Designing a nanobody against a glutaredoxin domain-containing protein

The target was a glutaredoxin domain-containing protein from an Acidobacteriota bacterium: MVKLIFYTRQNCHLCAVAKAVVRELQQYHDFQVEIRNVDDHPDWIRAYGDEVPVGIIGDRKVFKYRVKEDQLRLAILAS

The starting nanobody, numbered sequentially along its chain, was: QVQLVESGGGLVQAGGSLRLSCAASGLTISNSVNGWFRQAPGKEREFVAAISTDGSTTYADSVKGRFTISRDNSKNTQYLQMNSLKPEDTAVYYCAALELSYGYDDVDELYWGQGTQVTVSS

Here is the predicted structure of the unmutated complex.
Amino acid sequence: MVKLIFYTRQNCHLCAVAKAVVRELQQYHDFQVEIRNVDDHPDWIRAYGDEVPVGIIGDRKVFKYRVKEDQLRLAILAS
Amino acid sequence: QVQLVESGGGLVQAGGSLRLSCAASGLTISNSVNGWFRQAPGKEREFVAAISTDGSTTYADSVKGRFTISRDNSKNTQYLQMNSLKPEDTAVYYCAALELSYGYDDVDELYWGQGTQVTVSS
Repeated sequence: MVKLIFYTRQNCHLCAVAKAVVRELQQYHDFQVEIRNVDDHPDWIRAYGDEVPVGIIGDRKVFKYRVKEDQLRLAILAS
Repeated sequence: QVQLVESGGGLVQAGGSLRLSCAASGLTISNSVNGWFRQAPGKEREFVAAISTDGSTTYADSVKGRFTISRDNSKNTQYLQMNSLKPEDTAVYYCAALELSYGYDDVDELYWGQGTQVTVSS
């Protein structure tokens, strides 16, 4: 089963928009989402803190800043 | 510079067939996820079909059994065979290629064609 790691932050408008897109796709496609608040870990802040929201599938960054529904769909369907 | 060029659209009567082509330059389609989307007037763009790097395929429920996605890696071209066409298949069809990221600072990138009109008359 495909797993999307979703890096986010509190009080982040782009993150809220991206989460809505991810939730919409979950209604039509079978994949898991693991949400990570970057502020919970220094390594996550350093790696992703300036780019949130960030989506990772396996070792690929599938989106940053903004999520495009069609792009994420293709990334999930191909994984 | 990546370019995707669709061809093969047109006017066809219900029950007919069309084959769409999407020729790629600037990327190798065997290393990308390829797909087709369509947009009818007044509607949001919707997913039609995809073919992954390993050749596995996925279809929207509305086209299963009627449409077949394929590719010819030697021609760097993907195809959508559309059979048993219905008026509700009328739309602009867009090919897409998702270039996969494999580097530390890289991110997947989605490229679009300009679209080709398919019109199915009753």

Every structure and binding outcome here came from computational prediction rather than measurement.

The first design combined I29V, T58N, G103S and V107E, and was predicted to reduce affinity. In CDR3, V107 had rested against target K61, V62 and F63. Glutamate kept K61 and hydrogen-bonded to the target's K64 backbone, but left both hydrophobic residues, a plausible cost of adding charge. Binder S101 also lost its hydrogen bond to target K61. Position 58 still met target L77, while 29 and 103 had no stable partners. No single change could be blamed, and the starting sequence remained the baseline.

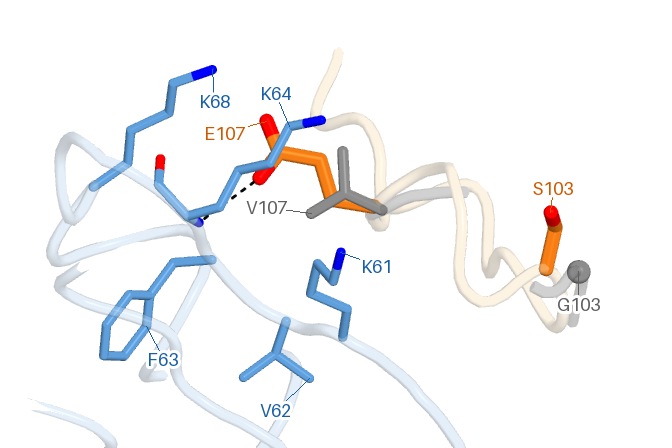
V107E and G103S with target K61, V62, F63 and K64, showing old side chains in gray, new ones in orange and target residues in blue. Only one of the repeated predictions is pictured each time, with dashes for its possible hydrogen bonds; the discussion ignores those that don't recur across predictions.

In terms of predicted binding, Y104S was neither a gain nor a loss. Neither side chain at this CDR3 position engaged the target consistently. Binder Y102 picked up a contact with target R60, to no evident benefit, and the change was set aside.

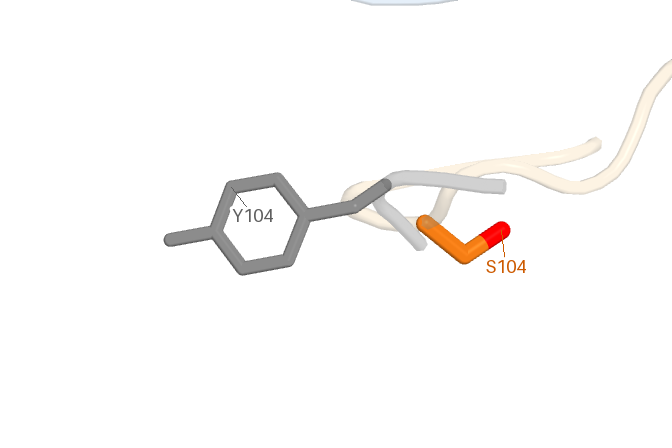
Y104S, with no target residue near enough to draw.

Next came S52T, which left modelled binding about the same. This CDR2 serine had grazed target A78, and threonine, one methyl group larger, only brushed L77 and A78. The baseline stood.

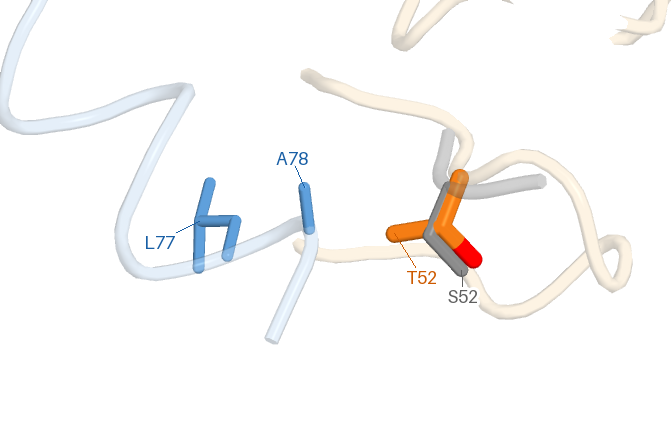
S52T beside target L77 and A78.

With L98W, predicted binding deteriorated sharply. The CDR3 leucine had nestled against Q71, L74 and A75 on a target helix. With tryptophan, the nanobody could not be placed reliably, suggesting that the large ring did not fit. Leucine stayed.

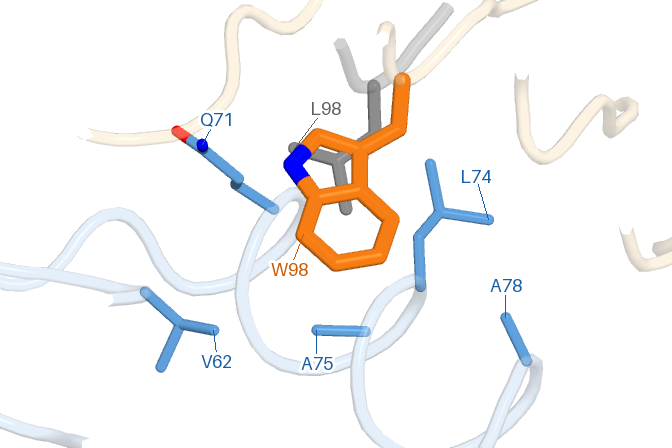
L98W with target Q71, L74, A75 and A78.

The combination of A50L, Y102N, D108Y and L110G was computed to be strongly affinity-reducing and was dropped. No dependable complex emerged. In CDR3, D108 had formed a salt bridge with target R60, and L110 had leaned on target D70 and Q71. Losing that charge and packing probably mattered more than replacing A50, which only skimmed target L74, or the unengaged Y102, although the effects were not separated.

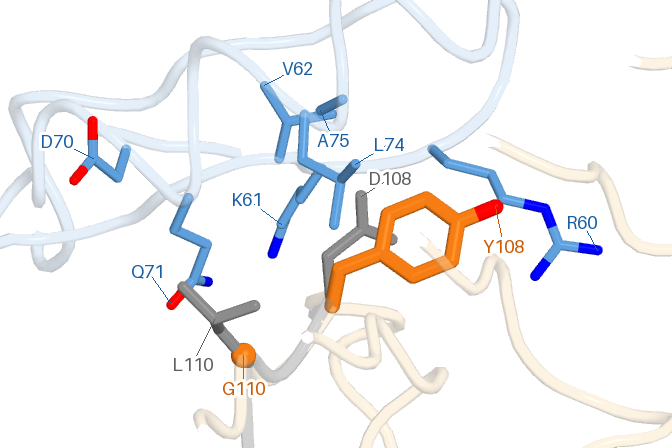
D108Y and L110G with target R60, K61, D70 and Q71.

For predicted binding, D108A was a step backward. Alanine preserved the backbone-mediated hydrogen bonds with target K61 and Q71, but gave up the R60 salt bridge and V62 packing. Binder S101 also lost its bond to K61. New contacts from Y102 to target R60 and V107 to target K64 did not compensate. The acidic side chain itself appeared to matter, and it was retained.

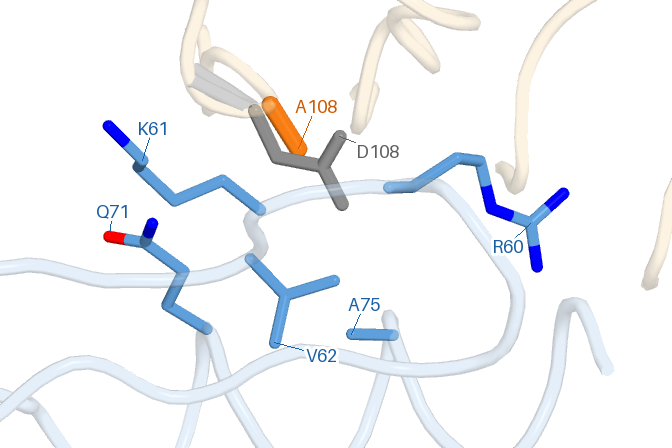
D108A with target R60, K61, V62 and Q71.

Then came A96P, which hurt modelled binding. At the base of CDR3, alanine's faint contact with target L74 disappeared, and binder L110 came away from target D70. Proline restricts the backbone and lacks an amide hydrogen, so it may have distorted the loop's footing. It was not kept.

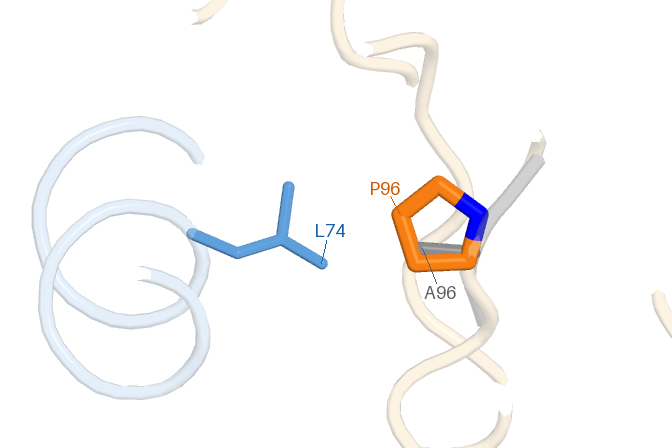
A96P beside target L74.

With Y102F, predicted binding held steady. Neither ring had a lasting target contact at this CDR3 position, so removing the hydroxyl apparently cost little. The baseline was still the starting sequence.

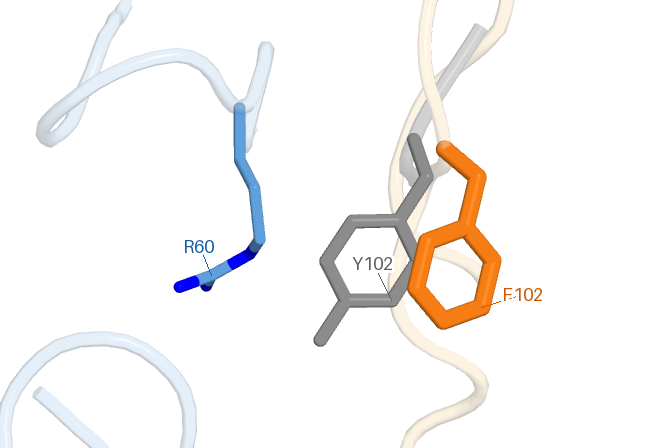
Y102F beside target R60.

Together, V33W, S52L, E109V and L110A were predicted to reduce affinity greatly, leaving the nanobody's position uncertain. V33 in CDR1 had sat against target L74 and A78, where tryptophan may have been too bulky, and alanine probably could not match L110's reach to target D70 and Q71. S52 and E109 had made only glancing contacts. The cause was not isolated, and all four were discarded.

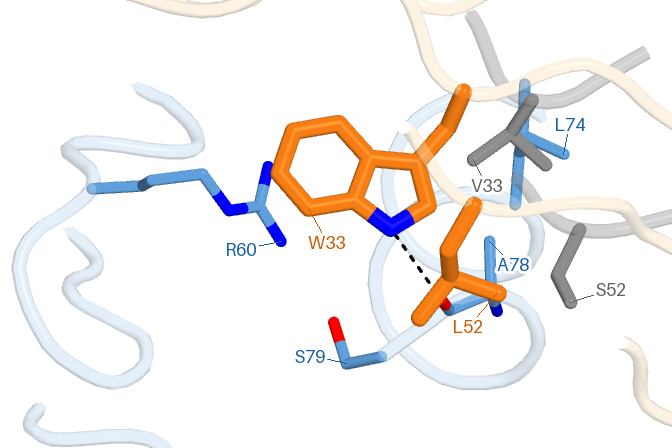
V33W and S52L with target R60, L74, A78 and S79.

In terms of computed binding, S30R, S52T, T53N and E99Q together were an improvement. Where S52 had just grazed target A78, T52 settled against target L77, a reasonable partner for its methyl group. The other three positions had no stable contacts before or after. Since S52T alone had been neutral, the gain seemed to need at least one of its companions. All four entered the baseline.

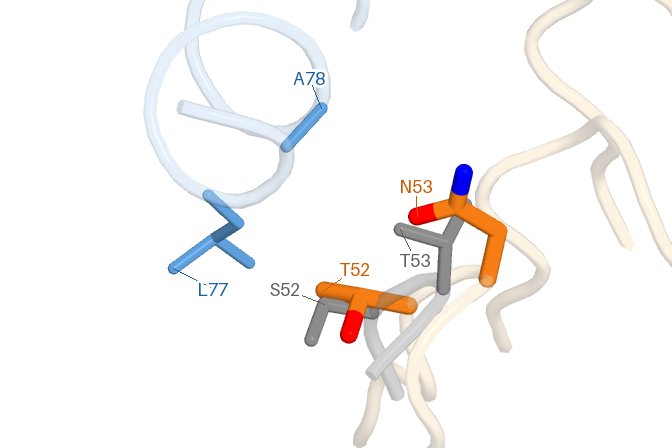
S52T and T53N with target L77 and A78.

V107L followed, and it made little difference to expected binding. Leucine met the same target residues as valine did in this baseline, K61, F63 and K64, suggesting that the patch accepted either aliphatic side chain. Binder N53 gained a hydrogen bond to target S79 without a clear payoff, and valine stayed.

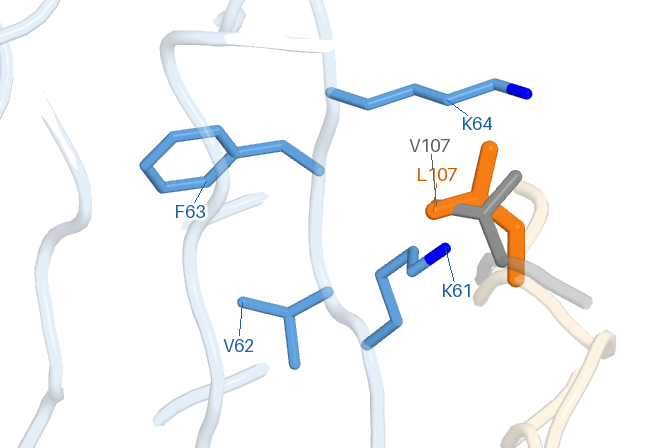
V107L with target K61, V62, F63 and K64.

With Y104S, now tried on the updated baseline, predicted binding improved. Position 104 again made no consistent contact, but Y102 lay against target R60 and, this time, also hydrogen-bonded to the backbone of target S79. The smaller residue may have let CDR3 settle differently alongside the four adopted changes. Once neutral, Y104S was now carried forward.

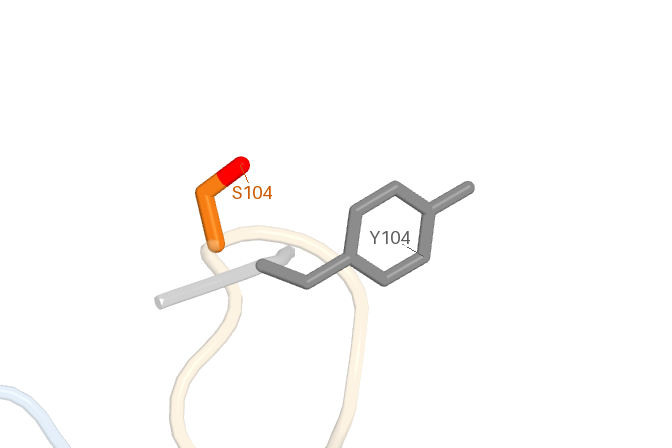
Y104S, with the old binder overlaid on the new pose and no target residue close enough to show.

The design carrying N53Y, L98G, S101L and D108Y was predicted to be strongly affinity-reducing, with no trustworthy bound arrangement. Every replaced residue had been engaged: N53 hydrogen-bonded to target S79, L98 covered part of the target helix, S101 bonded to the target's K61 backbone, and D108 paired with target R60. Disturbing all of these at once was probably too much, and the baseline stood.

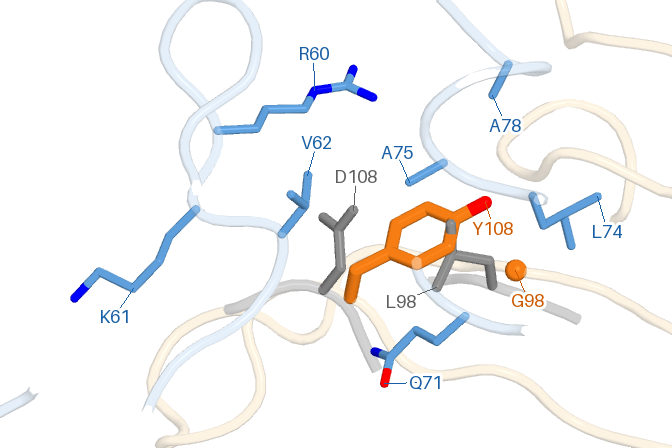
D108Y and L98G with target R60, K61, Q71, L74 and A75.

For modelled binding, D105K was a step forward and joined the baseline. Neither residue at this CDR3 position held a target contact. However, neighboring D106 gained salt bridges to target K61 and K64, so the charge reversal may have reoriented the loop. Those pairings apparently outweighed D106's approach to the like-charged target E51 and the loss of L110's contact with target D70.

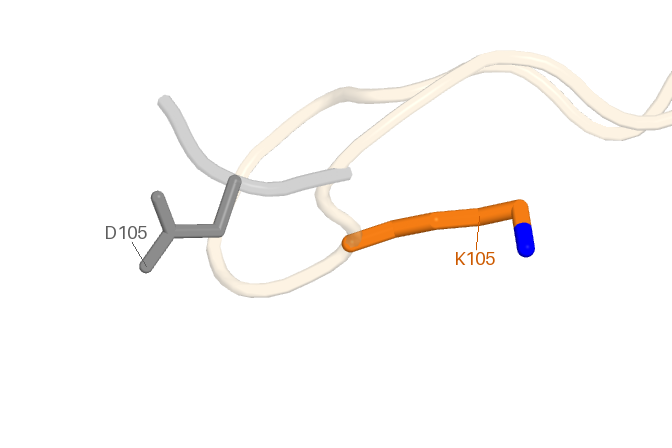
D105K, with the old binder overlaid on the new pose and no target residue within drawing distance.

Then came Y102S, which barely moved predicted binding and was not adopted. Serine lost tyrosine's contacts with target R60 and S79, and binder D54 lost a hydrogen bond to S79, while D106 gained packing against target K61. Either that compensated, or the tyrosine contacts counted for less than the Y104S result had suggested.

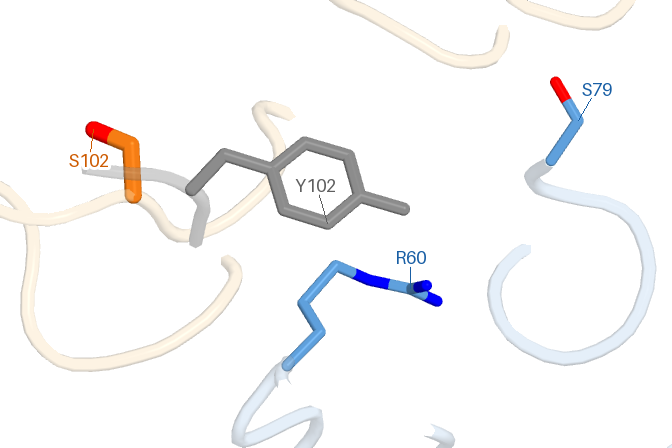
Y102S with target R60 and S79.

With N53L, A96D, L100F and D106Q, computed binding deteriorated markedly. Glutamine only brushed target K61, forfeiting D106's salt bridges. L53 lost the bond to the target's S79 backbone, and F100 kept target R60 but left A78. D96 stayed at the edge of target L74, an unpromising neighbor for a charge. Binder T52 also left target L77, and D54 and Y102 lost their S79 bonds. New contacts from binder F47, L98 and S104 did not make up for this. The damage could not be assigned to one change, and none was kept.

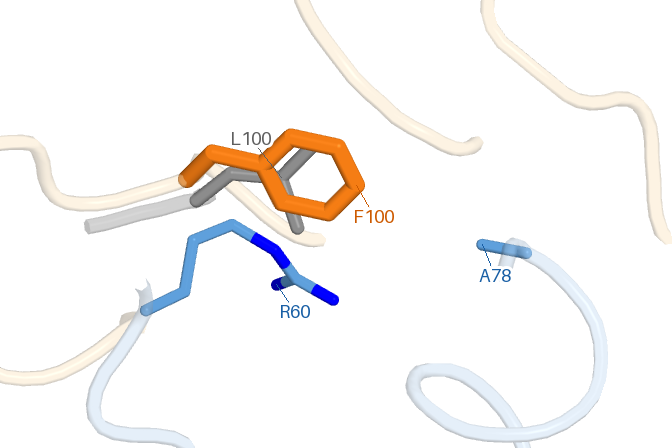
L100F with target R60 and A78.

The best design carried S30R, S52T, T53N, E99Q, Y104S and D105K, and was predicted to bind far better than the start, with a confidently modelled interface: QVQLVESGGGLVQAGGSLRLSCAASGLTIRNSVNGWFRQAPGKEREFVAAITNDGSTTYADSVKGRFTISRDNSKNTQYLQMNSLKPEDTAVYYCAALQLSYGSKDVDELYWGQGTQVTVSS

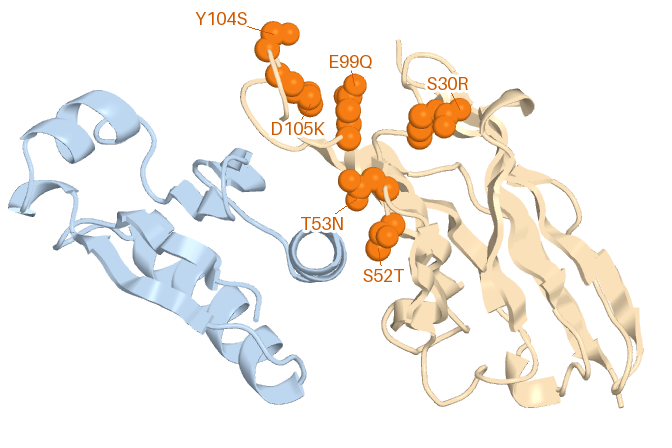
The final complex, with the target in pale blue, the binder in pale orange and side chains that differ from the start as orange spheres.

The predictions favored a binder that covered the target's helix with fitted hydrophobic side chains. V33, F37 and L98 met target L74, T52 met L77, and L110 met Q71, while framework R45 and W112 engaged target D70. Along the target's strand, they favored an aspartate at binder position 108 for R60, another at 106 for K61 and K64, and valine or leucine at 107 against F63, with S101 bonding to the K61 backbone. Polar N53 and D54 reached target S79, although their individual value remained unclear.

Binder position 102 tolerated the substitutions tried, while serine at 104 and lysine at 105 seemed to help indirectly, the serine only after other changes. The predictions argued against tryptophan at 98, proline at 96 and removing the acid at 108. Less certainly, because they came in combinations, they also disfavored bulk at 33, charge at 107, a neutral residue at 106 and a very small one at 110.